# Mutating a minibinder against ComK

The target is the ComK protein from Anaerococcus, or possibly one domain of it.

Target sequence: MDKVVAILPTIIKGVGIGCEVYTNKKVFVDRRSCEVFLKHMACERSISVKLMHKNIREILKVSRNLPYCIDAFNVFFPFKINQTENDDFRRGFVNCYYVRDIKNSTIILKNGMTLSSLNRDRALKNNFNNASKIMYMKFARDMAKMRRSMDFIDEIAL

Starting binder sequence: MSEEDKLYAYFYKDAEFRRKVIRMFALREEYQEAGGKDPEVKAKLKKAAIDAMDYQAELEERL

Predicted starting complex, target first:
């Protein structure tokens, strides 16, 4: 499976608002909006987005700009990319793992790609920090599980 | 305090621990994507796992 780096809203002639999905290998267009595409990724893993956001809301104690957590390497946070009242076109999503830096209202990715945002740095960094906390919790859980697993011992031959 | 809570606290507080553990999991994904048979990736994964565990032990000694 290609690694999803960013999911940006786009207008598809004759269809409406879909998304451009940026991966480590290619860019493709999907007819689903960014959040419907994220819901699809979650559903492929048998994850309820409603339950995911409920849990994240309780953990982070915030109600807006919640990250999506698919797994430890796939935690996505929102950023404003277009000035519009239409939520499906207003926000893009970026994979927290691939963020190198945030400055000058620009998200700089590990592959050198940049994403310009209408958010100020403080708002972008807050969204990134919230996603990072969720990502760290997933890694901590995965590490605890792995250490107890006989499969880990067999794989590493420690 | 659960093992998960302890590990999260270390993860949140210590950037070097984060880097070591994330590198280990990234290599595990690479190994699995290669079909779980690439000996070069397996060797890197083993080294990264030992490095992360050794660092955790050192961190716990300082507490």
């Amino acid at each position: 499976m290609d690694k999803v780096v960013a999911i940006l809203p786009t207008i598809i002639k004759g269809v409406g608002i879909g998304c451009e999905v940026y991966t480590n290998k290619k860019v493709f267009v999907d007819r689903r909006s960014c959040e419907v595409f994220l819901k699809h990724m979650a559903c492929e893993r048998s994850i309820s987005v409603k339950l995911m956001h409920k849990n994240i809301r309780e953990i982070l104690k915030v109600s807006r700009n919640l990250p999506y957590c698919i797994d430890a390497f796939n935690v996505f946070f929102p950023f404003k990319i277009n000035q519009t009242e239409n939520d499906d076109f207003r926000r893009g999503f970026v994979n927290c793992y691939y963020v190198r830096d945030i400055k000058n209202s620009t998200i700089i990715l590990k592959n050198g790609m940049t994403l310009s945002s209408l958010n100020r740095d403080r708002a972008l960094k807050n969204n990134f920090n919230n996603a990072s906390k969720i990502m760290y919790m997933k890694f901590a859980r995965d590490m605890a599980k792995m250490r107890r697993s006989m499969d880990f011992i067999d794989e590493i031959a420690l | 305090m659960s093992e998960e809570d302890k590990l999260y606290a270390y993860f949140y507080k210590d950037a070097e621990f984060r880097r070591k553990v994330i590198r280990m999991f990234a290599l595990r994904e690479e190994y699995q994507e290669a079909g779980g048979k690439d000996p070069e990736v397996k060797a890197k994964l083993k080294k990264a796992a030992i490095d992360a565990m050794d660092y955790q032990a050192e961190l716990e000694e300082r507490l």

All structures and binding effects here are model predictions, so experiments might show something different.

## Y8->T/R28->Y/E29->D

Q: Binder Y8 rests on target Y136 and M137, and R28 on target M146. E29 touches target F73 and forms a salt bridge with K3. How does Y8->T/R28->Y/E29->D rank in predicted binding against the reference, the best design so far?

A: Far below it, so the starting design stays. T8 only grazes the target, Y28 has no lasting contact, and D29 keeps F73 alone. Binder F17 also leaves target M143. Threonine is probably too small to replace the ring, though any of the mutations could contribute.

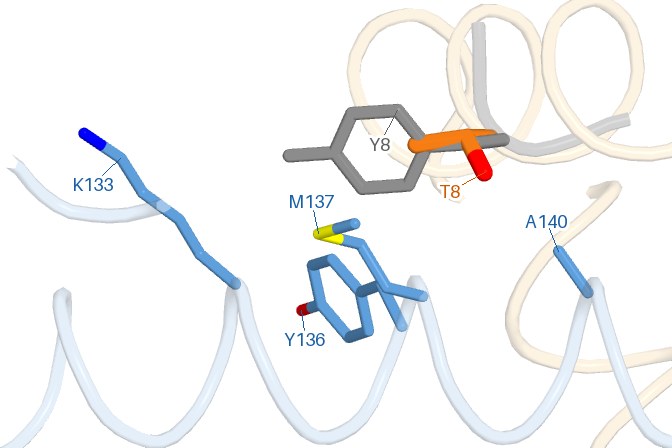
Y8->T near target K133, Y136, M137 and A140, with the old side chain gray, the new one orange and target residues blue. These views use one predicted model apiece and draw its polar contacts as dashes; a bond that most other predictions lack is treated as absent in the text.

## L7->I/E29->K/K44->Q

Q: Binder L7, in helix 1, lies against target A140, M143 and A144. E29 pairs with target K3, and K44 has no regular partner. Should I expect L7->I/E29->K/K44->Q to boost binding?

A: No, expect a decline. I7 keeps the same neighbors, K29 retains only F73, and Q44 stays free. Binder F17 loses target M143, and Q56 its hydrogen bond to target R147. Isoleucine branches closer to the backbone than leucine and may fit less well.

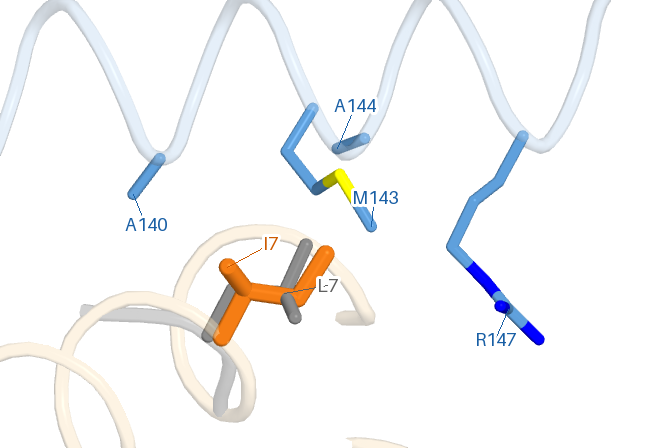
L7->I with target A140, M143, A144 and R147.

## E4->M/E33->W/L45->Q

Q: Binder E4 touches target R141, E33 pairs with target K3, and L45 meets target I156. Is E4->M/E33->W/L45->Q bad news for predicted binding?

A: Yes, very bad news. M4 touches A140 and R141, W33 meets target M1, and Q45 loses hold. Binder F17 and V21 both leave target M143. Removing acids beside basic residues and making a hydrophobic contact polar could each be costly.

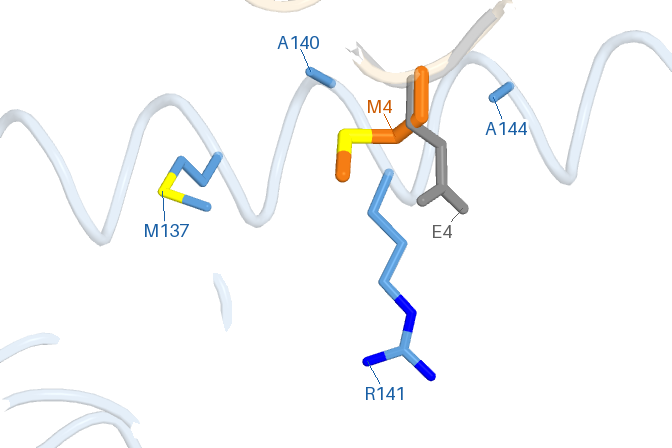
E4->M with target M137, A140, R141 and A144.

## E4->D/Y8->M

Q: In helix 1, binder E4 contacts target R141, while Y8 covers target Y136 and M137. Predicted gain, loss or no change from E4->D/Y8->M?

A: A large loss. D4 trades R141 for a salt bridge with target R148, and M8 reaches M137 and A140 but misses Y136. As with threonine, the missing aromatic contact is a plausible cause, though the shorter acid may share the blame.

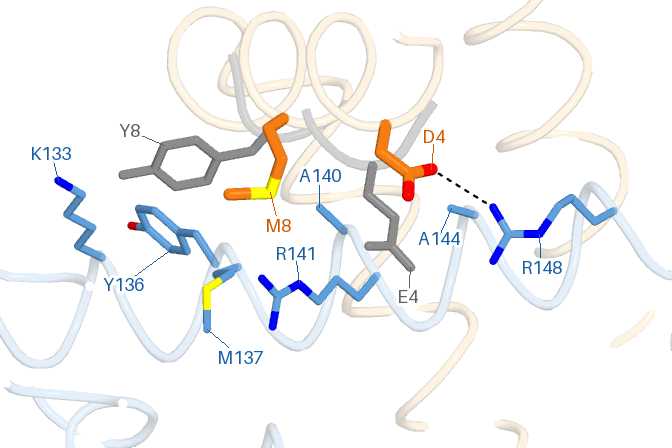
Y8->M and E4->D with target Y136, M137, A140, R141 and R148.

## E29->L/Q56->Y

Q: Binder E29 has its salt bridge to target K3, and Q56 its hydrogen bond to target R147. In short, what is the expected effect of E29->L/Q56->Y on binding?

A: Essentially none, and the reference stands. L29 keeps target F73, while Y56 and binder M53 lean on R147. Either the polar links matter little or the new packing offsets their loss.

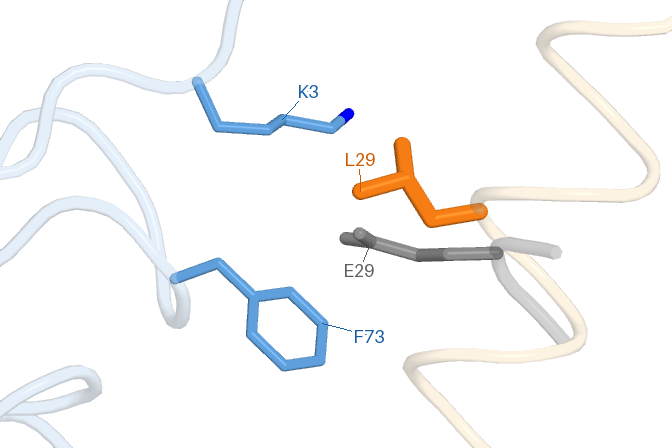
E29->L with target K3 and F73.

## I22->L/K46->W/M53->V

Q: Binder I22, in helix 2, sits among target F73, Y97 and F139. K46 touches target I156, and M53 meets target F152 and L158. Where does I22->L/K46->W/M53->V rank in predicted binding?

A: Far below the reference. The variant cannot be placed reliably on the target, so its contacts offer no explanation.

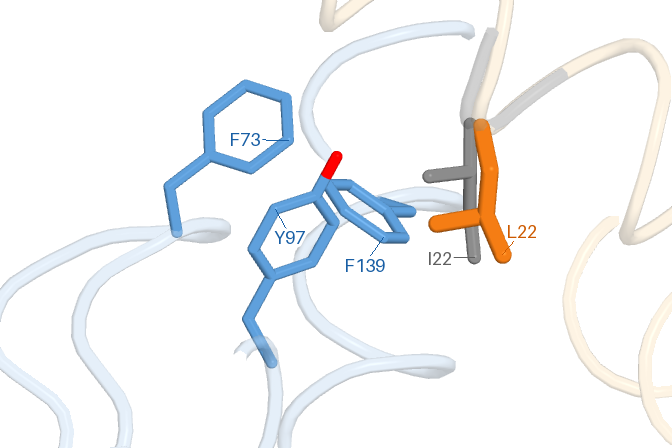
I22->L with target F73, Y97 and F139.

## E3->L/L45->F/M53->W

Q: Binder E3 just brushes target A144 and R147. In helix 3, L45 touches target I156, and M53 target F152 and L158. Should I expect E3->L/L45->F/M53->W to boost binding?

A: Yes, a boost is likely, and this becomes the reference. L3 settles on A144 and R147, F45 on M146, and W53 on M143, R147 and F152, although binder Q56 loses its hydrogen bond. Together, the nonpolar replacements probably cover more of the target's methionines and the hydrocarbon stem of R147.

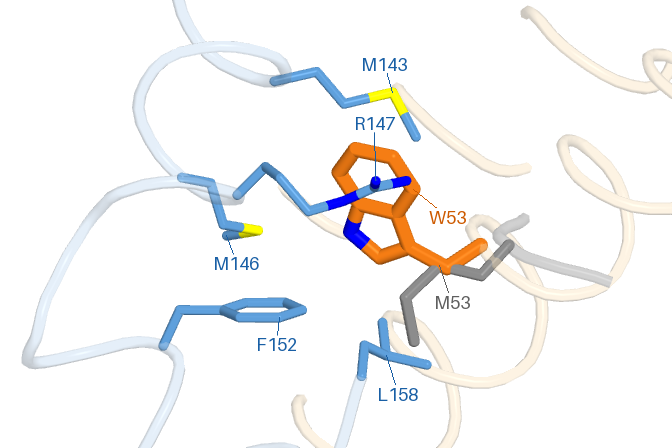
M53->W with target M143, M146, R147, F152 and L158.

## F11->M/R28->F/E29->K

Q: Binder F11 lies on target Y136 and F139, R28 on target M146, and E29 by target F73 and K3. Is F11->M/R28->F/E29->K bad news for predicted binding?

A: No, it's good news, and all three are carried forward. M11 keeps both aromatic partners, F28 has no stable contact, and K29 keeps F73 without the salt bridge. Binder Y12 now reaches target K133, and M24 target M143. Flexible methionine may let its neighbors settle closer, but its role is not isolated.

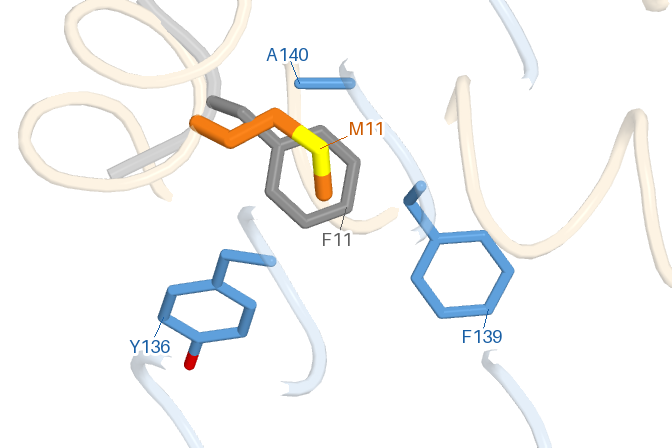
F11->M with target Y136, F139 and A140.

## F25->G/D54->S/Q56->L

Q: Binder F25 spans target F73, F139, D142, M143 and M146, whereas D54 and Q56 have no regular partners. Predicted gain, loss or no change from F25->G/D54->S/Q56->L?

A: No real change, so the reference stays. G25 hardly reaches F73 and F139, and S54 and L56 remain free. Binder F28 picks up target M146, and M11 target A140. These might compensate, but the contacts do not really explain how so large a ring can be spared.

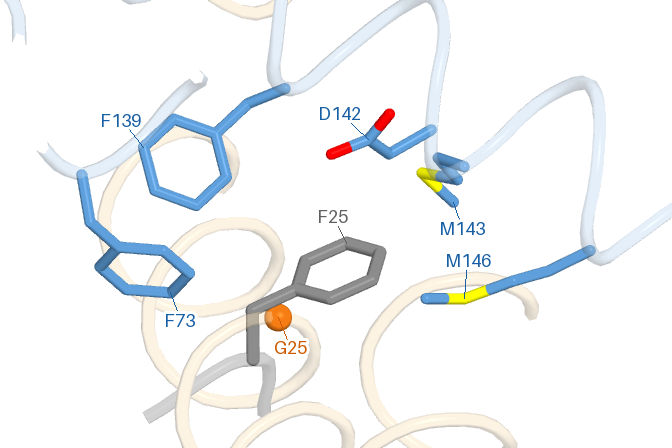
F25->G with target F73, F139, D142, M143 and M146.

## L7->V/Y12->D/R18->F

Q: Binder L7 fits against target A140, M143 and A144, Y12 touches target K133, and R18 lies along target Y136. Briefly, what is the expected effect of L7->V/Y12->D/R18->F?

A: Binding is expected to diminish sharply. No trustworthy complex emerges, which leaves the cause open.

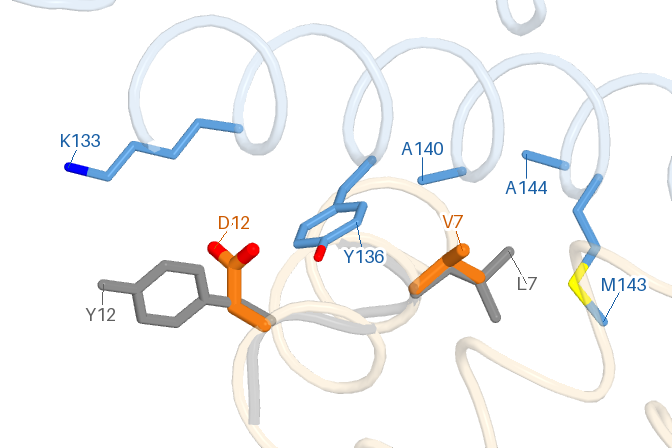
L7->V and Y12->D, with the variant laid onto the reference pose, near target K133, Y136, A140, M143 and A144.

## E4->R/L7->S/A26->Q

Q: In this reference, binder E4 forms a salt bridge with target R141. L7 covers the patch around target A140, and A26 touches target F73. How does E4->R/L7->S/A26->Q rank in predicted binding?

A: Far below the reference, and the binder shifts position. R4 loses contact, S7 only skims A140, and binder L3 lets go, although Q26 hydrogen-bonds to target Y97. Like charges and a small polar residue on a nonpolar patch probably loosen helix 1.

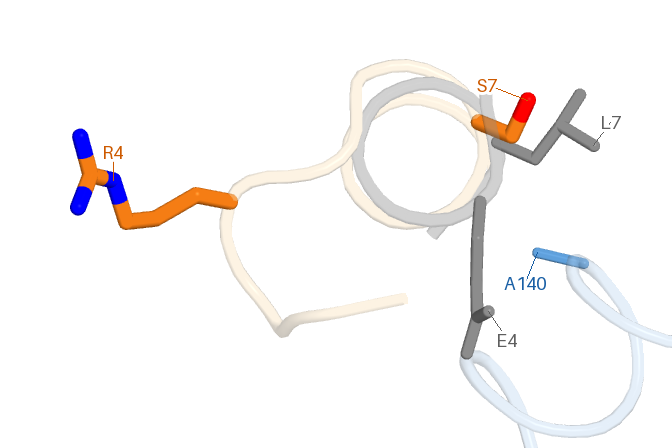
E4->R and L7->S near target A140, with the old binder laid onto the new pose.

## E4->R/L7->I/E33->D

Q: Binder E4 and E33 pair with target R141 and K3 respectively, and L7 sits on target A140, M143 and A144. Should I expect E4->R/L7->I/E33->D to boost binding?

A: No, expect a decline. R4 touches A140 and R141 but cannot form the salt bridge, and the shorter D33 scarcely reaches K3. I7 keeps leucine's partners. Lost charge pairing may contribute, as may isoleucine's shape.

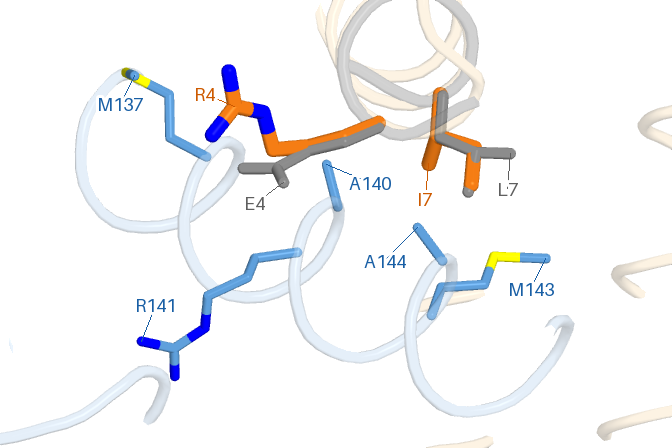
L7->I and E4->R with target A140, R141, M143 and A144.

## Y12->L/D51->S

Q: Binder Y12 leans on target K133, while D51 has no regular partner. Is Y12->L/D51->S bad news for predicted binding?

A: No, it's good news, and the pair joins the reference. L12 only brushes K133 and Y136, and S51 stays free, but binder Y8 gains a hydrogen bond to the backbone of target K133. A smaller neighbor may give Y8 room, though an indirect effect of S51 is also possible.

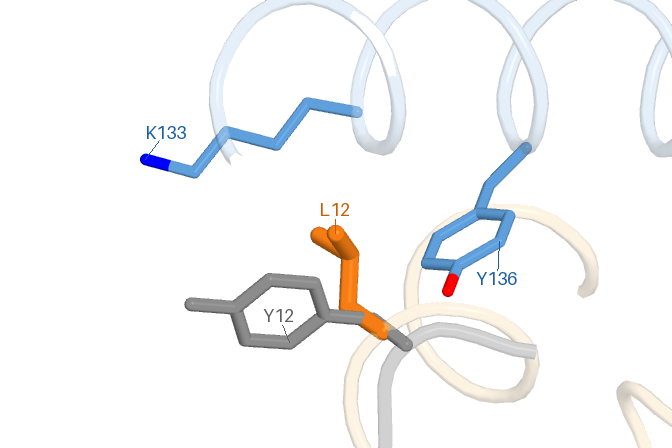
Y12->L with target K133 and Y136.

## L7->I/F25->L/K29->Q

Q: Binder L7 and F25 both reach target M143, F25 also extends to M146, and K29 touches target F73. Predicted gain, loss or no change from L7->I/F25->L/K29->Q?

A: A loss. I7 and Q29 keep their partners, but L25 misses both methionines, and binder Y8 loses its hydrogen bond. Since the candidate with glycine at 25 held level, reduced size there is a poor explanation. The recurring I7 is a suspect.

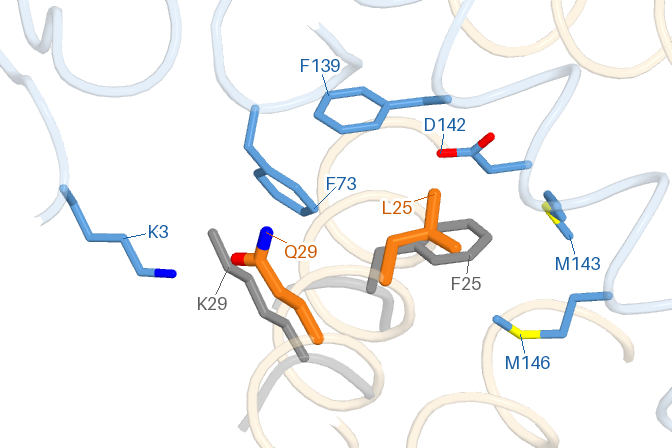
F25->L and K29->Q with target K3, F73, F139, D142, M143 and M146.

## L3->A/L7->I/F45->L

Q: Binder L3 rests on target A144 and R147, L7 lies beside it, and F45 covers target M146. In short, what is the expected effect of L3->A/L7->I/F45->L?

A: Binding is expected to diminish. A3 only grazes A144, L45 moves to target I156, and I7 keeps its partners while binder Y8 again loses its hydrogen bond. Giving up nonpolar coverage at 3 and 45 probably adds to any cost of isoleucine.

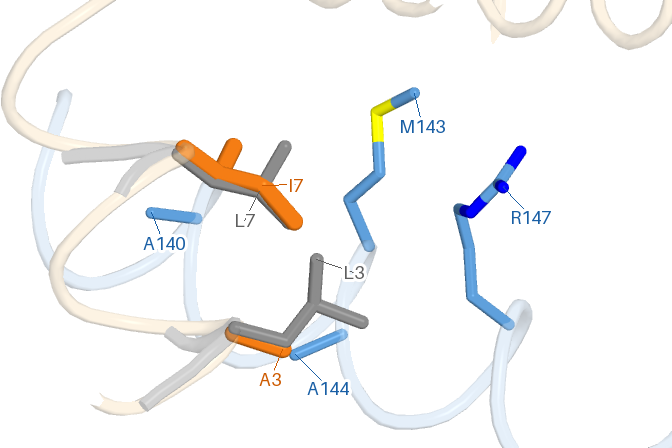
L7->I and L3->A with target A140, M143, A144 and R147.

## L3->N/F17->M/R18->M

Q: Binder L3 touches target A144 and R147, F17 meets target M143, and R18 hydrogen-bonds to target Y136. Where does L3->N/F17->M/R18->M rank in predicted binding?

A: Far below the reference. N3 makes only faint contact, M17 leaves M143, and M18 touches Y136 without the hydrogen bond. Binder Y8 loses its bond too. The drop likely reflects several lost interactions together.

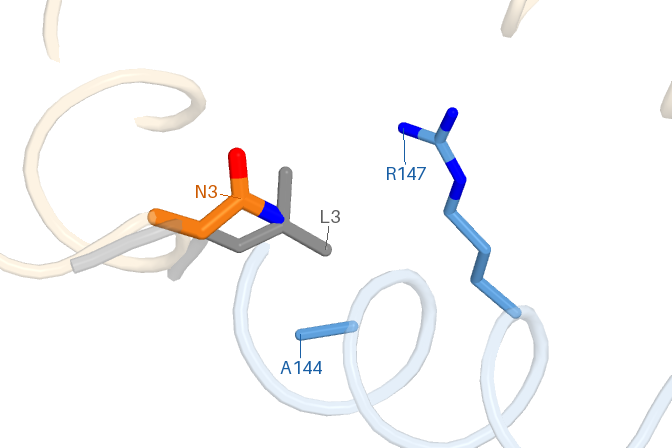
L3->N with target A144 and R147.

## F25->I/A52->E

Q: Binder F25 stretches from target F73 to M146, while A52 just brushes target M143. Should I expect F25->I/A52->E to boost binding?

A: No, expect a decline. I25 loses M146, and E52 presses on M143 while forming a salt bridge with target R147. Binder F17 and W53 both leave M143, so the glutamate may be displacing better-suited nonpolar partners.

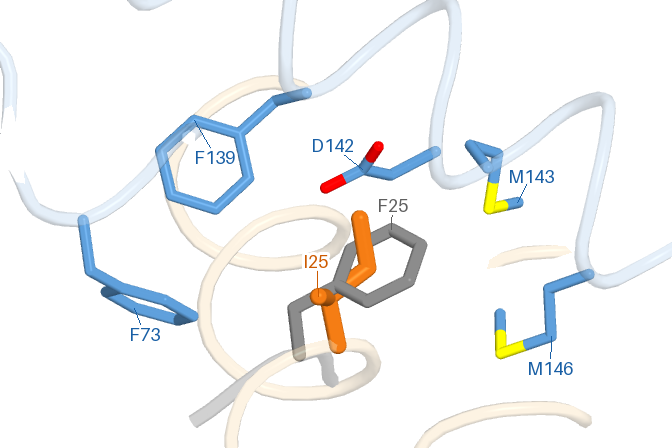
F25->I with target F73, F139, D142, M143 and M146.

## E4->D/V21->I

Q: Binder E4 pairs with target R141, and V21 nestles against target F139 and M143. Is E4->D/V21->I bad news for predicted binding?

A: Yes, it's bad news. D4 still touches R141 but loses the salt bridge. I21 keeps valine's partners, while binder F17 leaves M143. Aspartate may be too short for this pairing, and isoleucine may crowd F17.

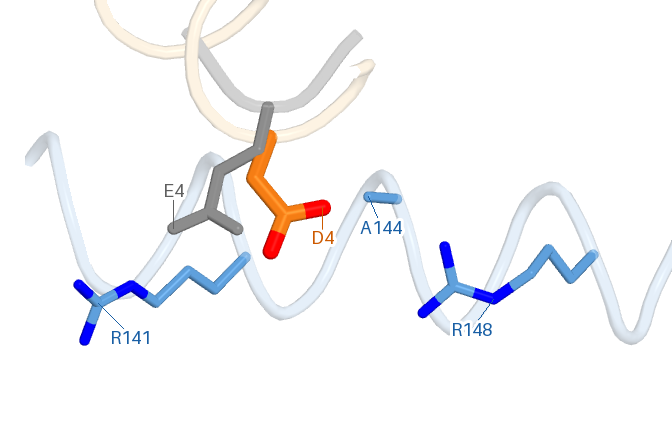
E4->D with target R141, A144 and R148.

## The best design

The best design is the Y12->L/D51->S candidate, which also carries E3->L/L45->F/M53->W and F11->M/R28->F/E29->K. Its predicted binding is far better than that of the starting design, and its interface is modelled with confidence.

Final binder sequence: MSLEDKLYAYMLKDAEFRRKVIRMFALFKEYQEAGGKDPEVKAKFKKAAISAWDYQAELEERL

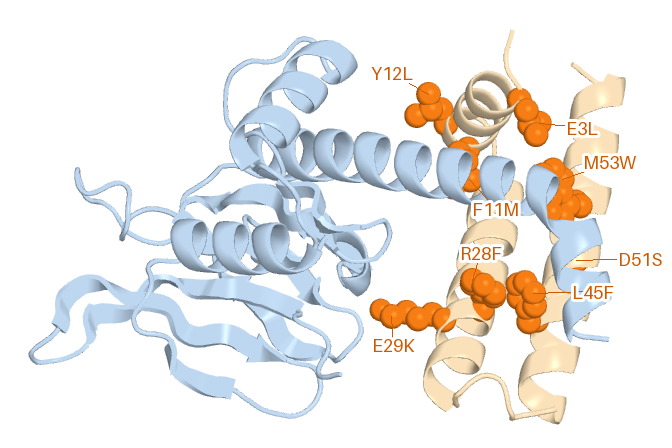
The final complex, with the target pale blue, the binder pale orange and side chains that differ from the start as orange spheres.

## What ComK wants from a binder

The predictions favor nonpolar coverage of the target helix running from Y136 to R147, centered on M143. Binder L7, F17, V21, M24 and W53 gather around that methionine, with L3 on target A144 and R147, M11 on Y136 and F139, and F45 on M146. Binder I22 and F25 extend the cover toward target Y97 and F73.

They also favor glutamate at binder position 4 for target R141, tyrosine at 8 for Y136 and the K133 backbone, and arginine at 18 for Y136. Leucine at 12 accompanies the Y8 hydrogen bond. Positions 29 and 56 appear tolerant, and even F25 can give way to glycine in one combination.

The changes to avoid are replacing E4, L7, Y8 or R18, putting small or polar residues at 3, and pulling F17 off target M143. Every candidate that does so has weaker predicted binding, although mutations always come in groups, so individual blame remains an inference.